Biochemist: The target is a barstar (barnase inhibitor) domain-containing protein from Burkholderiaceae, and the binder is an 84-residue minibinder.

Target sequence: MTKVFVDTTEITDWPSFHRVFSHVFGFPAFYGNNMDAFVDCLSYLDDPEAAMTSLHVRPRETLAIQLGAVISFRRRCPDLFEALQDACAFVNWRRTREHEAALVALSYYD

Starting design: MSDREKLDRIQDIILEALQKKKTWEEFKEDLKNFLEEQGVPVIIFEEGNFAFFIVGDLGGNALIIAEKDEKGKVKEVPMLYPPK

Co-folded model of the target and the binder:
């Protein structure tokens, strides 16, 4: 499983959430800084031609989003944490509707 | 208990295992016991340093993957969440 590390100590609010994730995943300059845009960008992780991320996975591959300092992140920012898990679940749900493999997992790492 | 509350409790079990550096066996037992108490179906299998929990009836299926370190402690837990 391919992994990407996210340093959650840099995340304290919605602006920092979007800044950190857009940097890590290389979202495009027109990224709207909202969870609909977040879901849309992540949905193209297996499609480099879409240019919605600089980080990609191969067909049928799942990316593990390795959440550093996850215990602190969930305690400090429960709403951001919940939104992240819901977004990842929704990305994967779109894939299962198309009989495709899941794209993302949240990896608890401390 | 709602599906959401069950997922939150599963998260608590995972985070406790990481925080307390629980053994692989302790984590598997804690998670299995909670799911059985809730009547939530689960299929558990192991391969190498990984245990896989295929968990049903949470508004969809969840997949929990636990990795152990060389000391037999829980190191990392990837999870695929079901949709709300």
């Amino acid at each position: 499983m391919t992994k990407v590390f996210v340093d959650t100590t840099e995340i304290t609010d919605w602006p920092s959430f979007h800044r950190v994730f857009s940097h890590v995943f290389g979202f495009p300059a027109f990224y709207g800084n909202n969870m609909d845009a977040f879901v849309d960008c992540l949905s193209y992780l297996d499609d480099p031609e879409a240019a919605m991320t600089s980080l990609h996975v191969r067909p049928r591959e799942t990316l593990a989003i390795q959440l550093g300092a996850v215990i602190s992140f969930r305690r400090r920012c429960p709403d951001l944490f919940e939104a992240l898990q819901d977004a990842c679940a929704f990305v994967n749900w779109r894939r299962t509707r198309e009989h495709e493999a899941a794209l993302v997992a949240l990896s608890y790492y401390d | 208990m709602s599906d959401r509350e069950k997922l939150d409790r599963i998260q608590d079990i995972i985070l406790e295992a990481l925080q307390k550096k629980k053994t692989w066996e302790e984590f598997k037992e804690d998670l299995k016991n909670f799911l059985e108490e809730q009547g939530v179906p689960v299929i558990i299998f192991e391969e190498g340093n990984f245990a896989f929990f295929i968990v049903g009836d949470l508004g969809g299926n969840a997949l929990i993957i636990a990795e152990k370190d060389e000391k037999g402690k829980v190191k990392e837990v990837p999870m695929l969440y079901p949709p709300k």

How does the binder sit?

Structural biologist: Every structure and binding outcome here comes from computation, with nothing measured. The binder's first helix lies against the target's Ile71, Arg74, Glu82 and Tyr108. Its fourth strand pairs with a target strand through backbone hydrogen bonds to Leu106 and Tyr108, and its tail reaches the target's Trp93.

Biochemist: Each variant builds on the current lead, the best design so far. What does Q11R/Q19E do to the start?

Structural biologist: Predicted binding is far stronger, and this becomes the current lead. In the binder's helix, Gln11 hydrogen-bonds to target Arg74 and Gln85. Arg11 keeps the Gln85 bond and adds packing against target Phe81 and a salt bridge to Glu82, despite lying near the positive Arg74. Binder Glu19 stays against target Ile71 and gains a salt bridge to Arg75. Either substitution could be responsible.

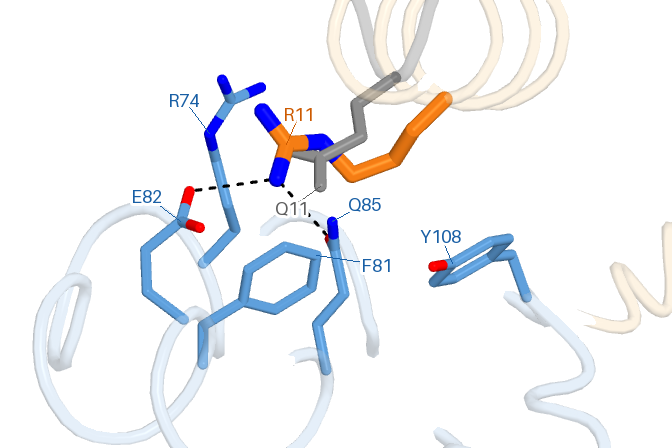
Q11R, with the old side chain gray, the new one orange, and target residues including Arg74, Phe81 and Glu82 blue. Here and below, any dashes link polar atoms that lie close in one sampled model; the text goes by what most predictions agree on, which may be fewer bonds.

Biochemist: What about L18V?

Structural biologist: It ranks lower. Leu18, on the binder's helix, rests against target Tyr108, whereas valine meets Tyr109 and Asp110 instead. Binder Met79 also loses touch with Tyr108, so poorer coverage of that ring may be the cost.

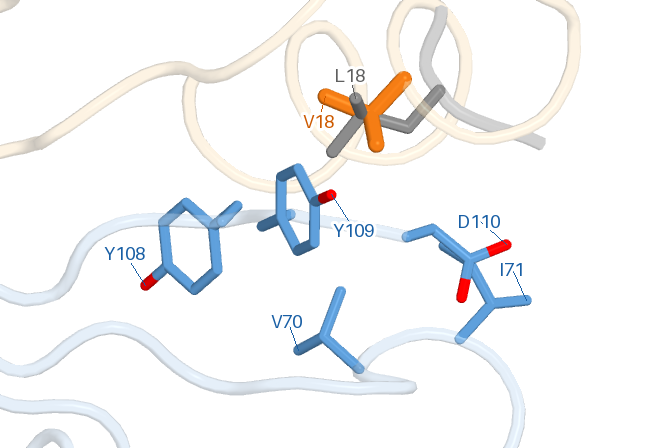
L18V beside target Tyr108, Tyr109 and Asp110.

Biochemist: And R4L/R11Q?

Structural biologist: Computed binding goes down sharply. Leucine at binder helix position 4 gives up the salt bridges to target Glu82 and Asp86 and finds no lasting partner. Glutamine at 11 loses target Glu82 and Tyr108. Removing both positive charges facing an acidic patch probably hurts, though their shares are unclear.

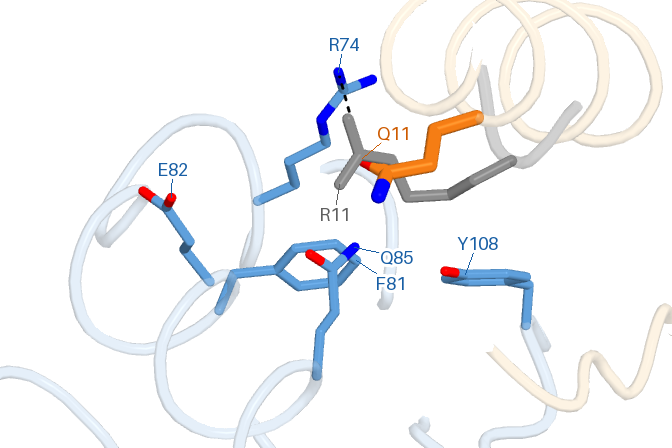
R11Q with target Arg74, Phe81, Glu82 and Gln85.

Biochemist: How does K75E fare?

Structural biologist: It is predicted to be neutral, so the lead stands. This binder strand position only grazes target Tyr109 as lysine, and Tyr108 and Tyr109 as glutamate, which may be why its charge matters little.

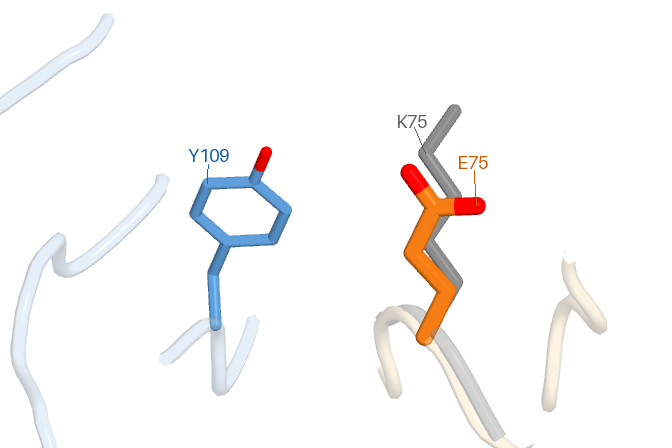
K75E near target Tyr109.

Biochemist: What happens with E19L?

Structural biologist: It ranks about the same and is not kept. Leucine preserves the contact with target Ile71 but loses the salt bridge to Arg75. That bridge therefore looks dispensable, suggesting that binder Arg11 supplies most of the earlier gain.

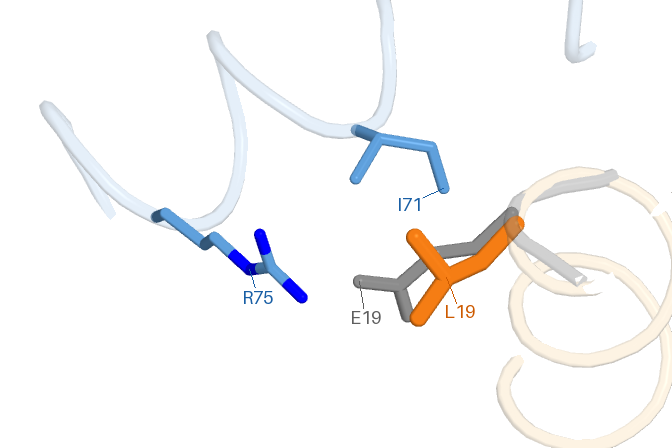
E19L with target Ile71 and Arg75.

Biochemist: And L15N/E19W?

Structural biologist: Predicted binding is far weaker. In the lead, binder Leu15 nestles among target Val70, Ile71, Arg74 and Tyr108, with binder Glu19 alongside. The variant cannot be placed reliably, so its contacts are unknown. Polar asparagine may suit that greasy patch poorly, but the bulky tryptophan could contribute too.

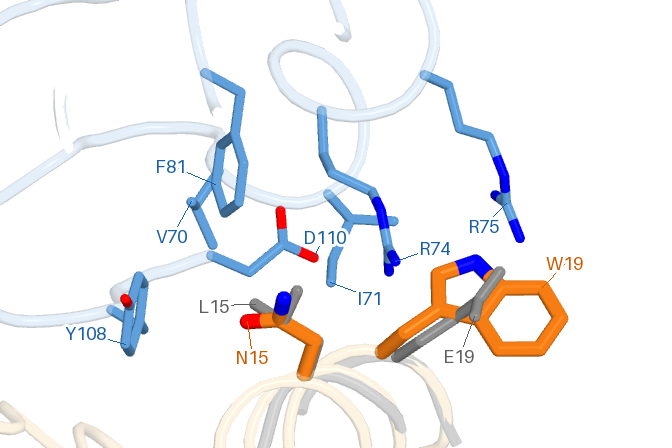
L15N/E19W laid onto the earlier design's pose, near target Val70, Ile71, Arg75 and Tyr108.

Biochemist: What does V77Q do?

Structural biologist: It is expected to hurt badly. Binder Val77 pairs its backbone with target Tyr108, and the variant has no dependable docking. Glutamine has the same backbone groups, so the cause is uncertain, but valine's preference for strands may help hold this edge in shape.

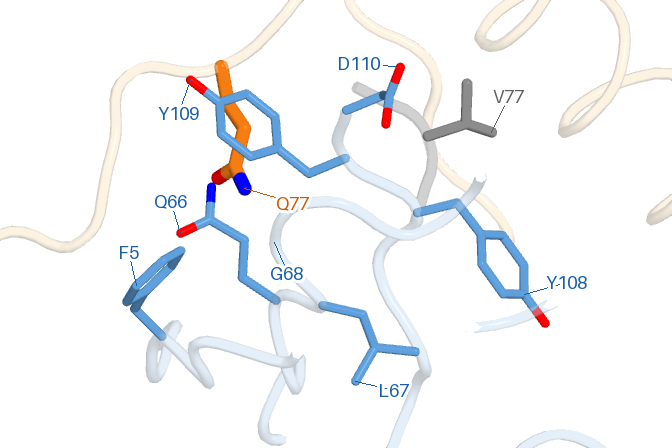
V77Q superimposed on the earlier design's pose, near target Gln66, Tyr108 and Tyr109.

Biochemist: And next door, E76V?

Structural biologist: That ranks far lower. Binder Glu76 forms a salt bridge with target Lys3 and hydrogen bonds with Gln66 and Ser107. Valine can make none of these and only skims the target strand. Binder Met79 and Tyr81 lose contacts with that strand as well.

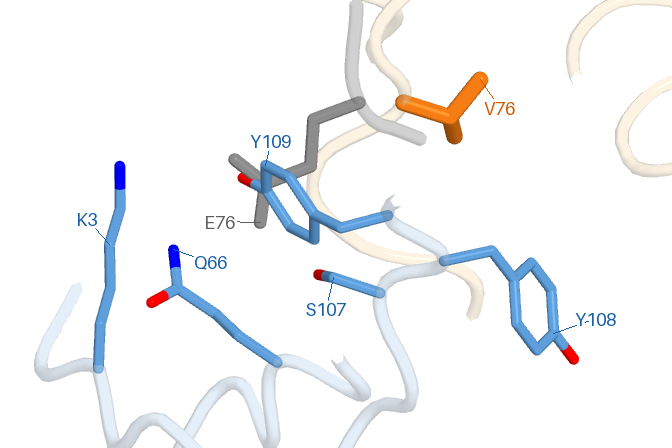
E76V with target Lys3, Gln66 and Ser107.

Biochemist: What about E76Q?

Structural biologist: Computed binding again goes down steeply. Glutamine retains the hydrogen bonds to target Gln66 and Ser107 but loses the Lys3 salt bridge and some packing. Since it is nearly glutamate's shape, the two variants together suggest that the negative charge matters.

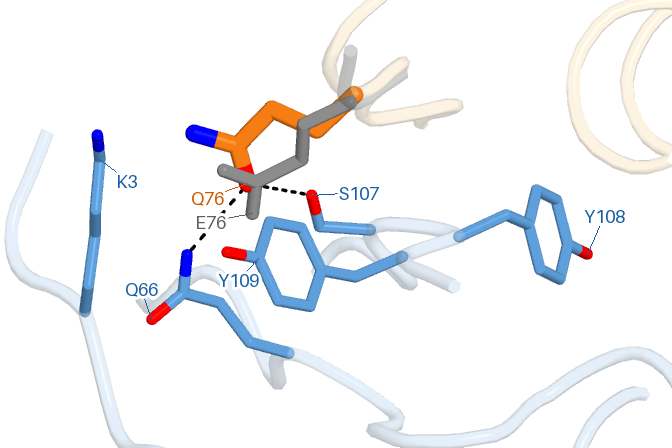
E76Q beside target Lys3, Gln66, Ser107 and Tyr109.

Biochemist: How does L15Y/L80A compare?

Structural biologist: The pair is predicted to be strongly deleterious. Tyrosine at binder position 15 leaves target Val70 and Ile71 for Phe81 and Gln85. On the binder's strand, alanine at 80 keeps target Ala105 but no longer reaches Ala102. Both give up nonpolar contacts, and either loss could matter.

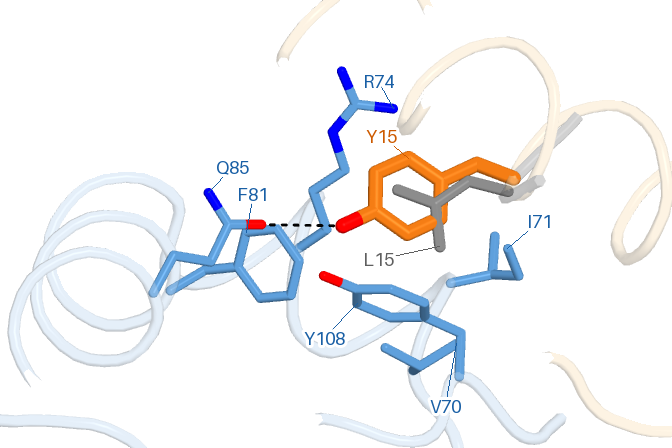
L15Y among target Val70, Ile71, Phe81 and Gln85.

Biochemist: And D12H?

Structural biologist: Predicted binding is weaker. Asp12, on the binder's helix, makes a salt bridge with target Arg74, which histidine hardly reaches. A mostly uncharged ring is probably a poor replacement for a carboxylate there.

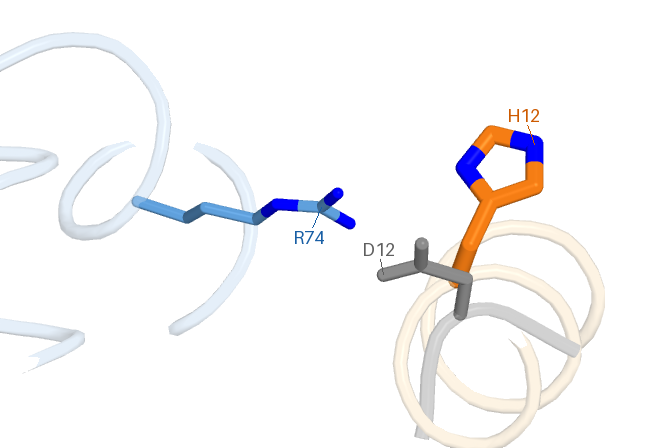
D12H near target Arg74.

Biochemist: What comes of R11Y/P78T?

Structural biologist: Computed binding is about unchanged, and neither is carried forward. Binder Tyr11 lacks arginine's salt bridge to target Glu82 but still lies against Phe81 and Tyr108. Binder Thr78 keeps proline's contact with target Ser107 and adds a hydrogen bond to it. Packing may matter more than charge at 11, or the substitutions may offset each other.

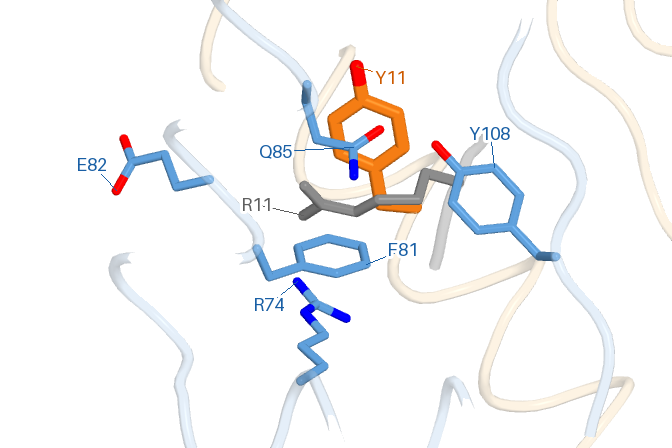
R11Y with target Phe81, Glu82, Gln85 and Tyr108.

Biochemist: And E19D/L80F?

Structural biologist: This one ranks lower. Binder Asp19 retains glutamate's contacts with target Ile71 and Arg75. Binder Phe80 keeps target Ala105 but trades Ala102 for Met1, Thr62 and Val104. The contacts offer no clear explanation, and touching more residues need not mean fitting better.

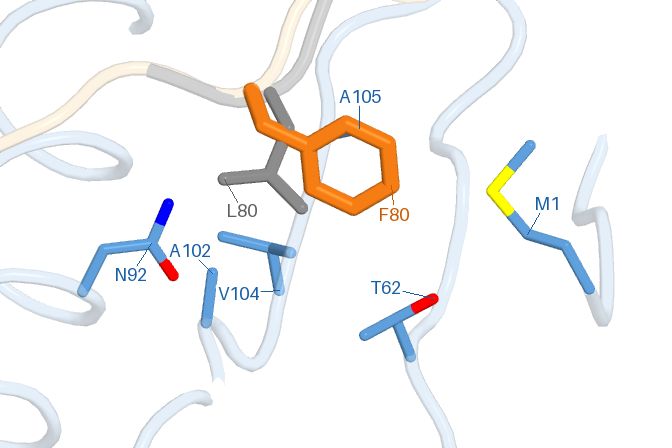
L80F near target Met1, Thr62, Ala102, Val104 and Ala105.

Biochemist: What about I14V/E19V?

Structural biologist: Together they are expected to hurt a great deal. In the binder's helix, Val14 still touches target Tyr108 and Val19 still touches target Ile71. The Arg75 salt bridge goes, but E19L tolerates that loss. Less bulk at 14, or valine's low helix propensity at both sites, might explain what the contacts do not.

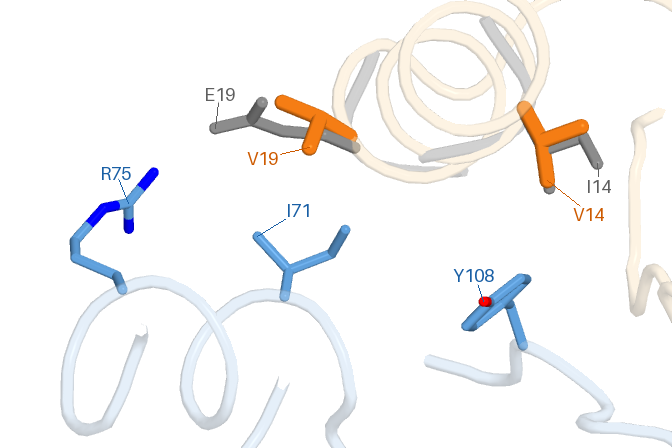
I14V/E19V with target Ile71, Arg75 and Tyr108.

Biochemist: How does D8S/P78I do?

Structural biologist: Computed binding goes up, making this the current lead. On the binder's helix, Asp8 bonds to target Gln85 but sits near the like-charged Glu82, whereas serine hydrogen-bonds to Glu82. On the strand, binder Ile78 keeps target Ser107 and adds Met1. Relieved repulsion and added packing are both plausible causes. The gain comes even though binder Arg11 loses its salt bridge.

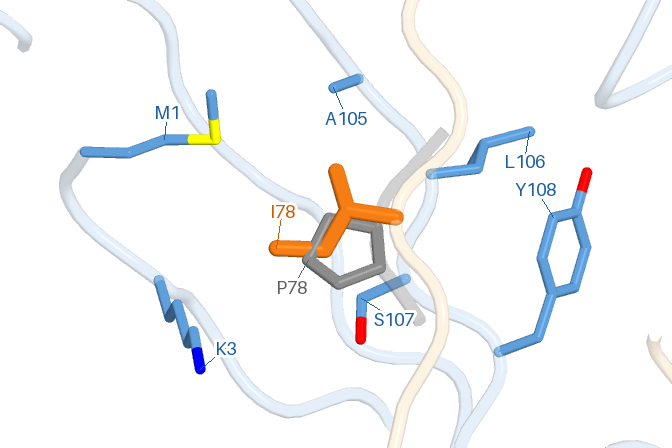
P78I beside target Met1, Lys3 and Ser107.

Biochemist: And G59Y/Y81M?

Structural biologist: It is predicted to be deleterious. Gly59, in a binder loop, brushes target Trp93, while tyrosine there makes no consistent contact. On the strand, binder Met81 keeps the backbone bond to target Asn92 but loses the ring's packing against Ala89. That may be the cost, although replacing a loop glycine could also strain the fold.

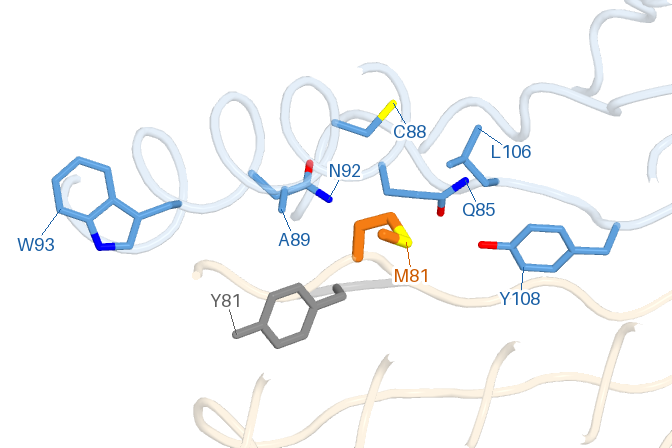
Y81M with target Gln85, Ala89, Asn92 and Tyr108.

Biochemist: What does P82V do?

Structural biologist: It ranks higher and becomes the current lead. Binder Pro82 touches target Ala89, Asn92, Trp93 and Thr96, while valine touches only Asn92, so contacts do not account for the gain. Valine may simply suit the end of a strand better.

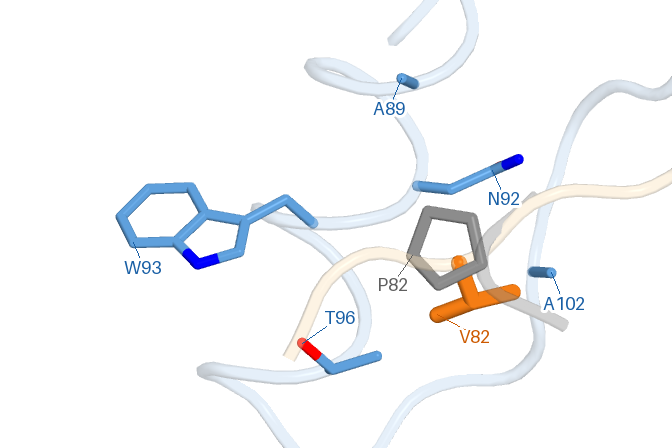
P82V near target Ala89, Asn92, Trp93 and Thr96.

Biochemist: And K84I?

Structural biologist: Predicted binding holds level, so lysine stays. The binder's terminal Lys84 makes a backbone hydrogen bond to target Trp93, while isoleucine only brushes Trp93 and Arg97. This position appears to contribute little.

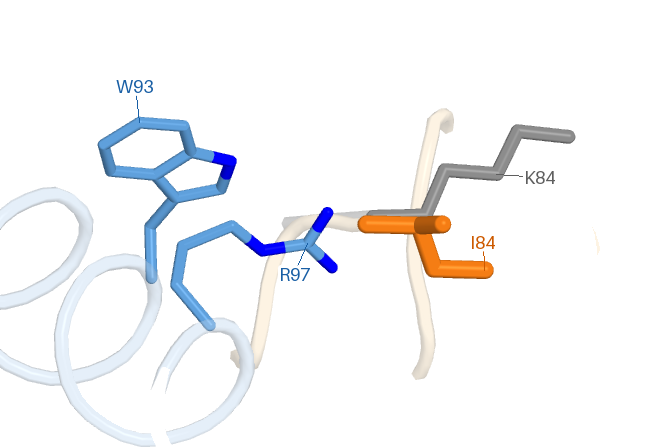
K84I beside target Trp93 and Arg97.

Biochemist: What about R4K/E19F?

Structural biologist: The pair is predicted to be neutral and is not kept. Binder Lys4 maintains arginine's salt bridges to target Glu82 and Asp86. Binder Phe19 stays against target Ile71 and swaps the Arg75 salt bridge for packing, consistent with the tolerance for leucine there.

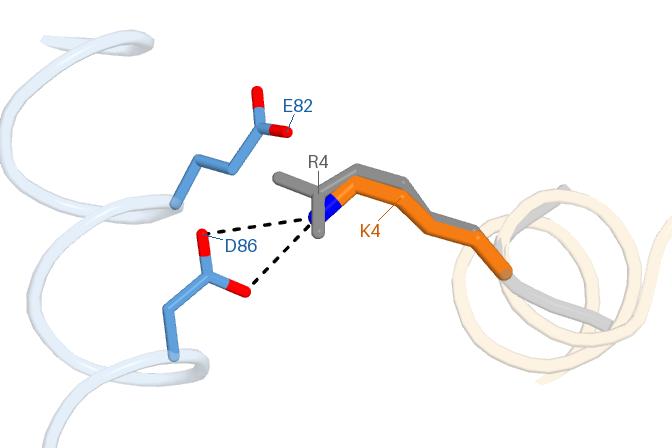
R4K with target Glu82 and Asp86.

Biochemist: Which design ranks highest overall?

Structural biologist: The one carrying D8S/Q11R/Q19E/P78I/P82V. Its predicted binding is far stronger than the start's, and its interface is modelled with confidence. In that model, binder Ser8 hydrogen-bonds to target Arg74 instead of Glu82.

Final design: MSDREKLSRIRDIILEALEKKKTWEEFKEDLKNFLEEQGVPVIIFEEGNFAFFIVGDLGGNALIIAEKDEKGKVKEVIMLYVPK

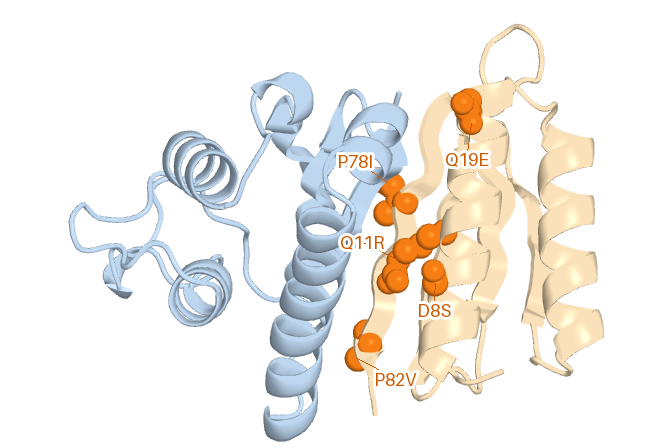
The whole final complex, with the target pale blue, the binder pale orange, and side chains that differ from the start as orange spheres.

Biochemist: So what does this target want from a binder?

Structural biologist: The predictions favor a helix that covers target Tyr108 and a strand that pairs with the target's own. On the helix, they favor nonpolar Ile14, Leu15 and Leu18 around that ring, and a large side chain such as arginine at 11, reaching both Tyr108 and Phe81 of the target. They also favor matched charges: a positive residue at binder position 4 facing target Glu82 and Asp86, and aspartate at 12 facing target Arg74.

On the strand, the clearest preferences are binder Glu76 opposite target Lys3, and valine at 77 and 82. Binder Ser8, Ile78, Leu80 and Tyr81 are favored too, though only through paired substitutions. Binder positions 75 and 84 look permissive, and 19 accepts leucine or, alongside R4K, phenylalanine.

The predictions argue against removing the binder's negative charge at 12 or 76, putting glutamine at 77, or shortening Leu18. Less certainly, they disfavor shrinking Ile14, placing asparagine or tyrosine at 15, and stripping the positive charges from 4 and 11 together.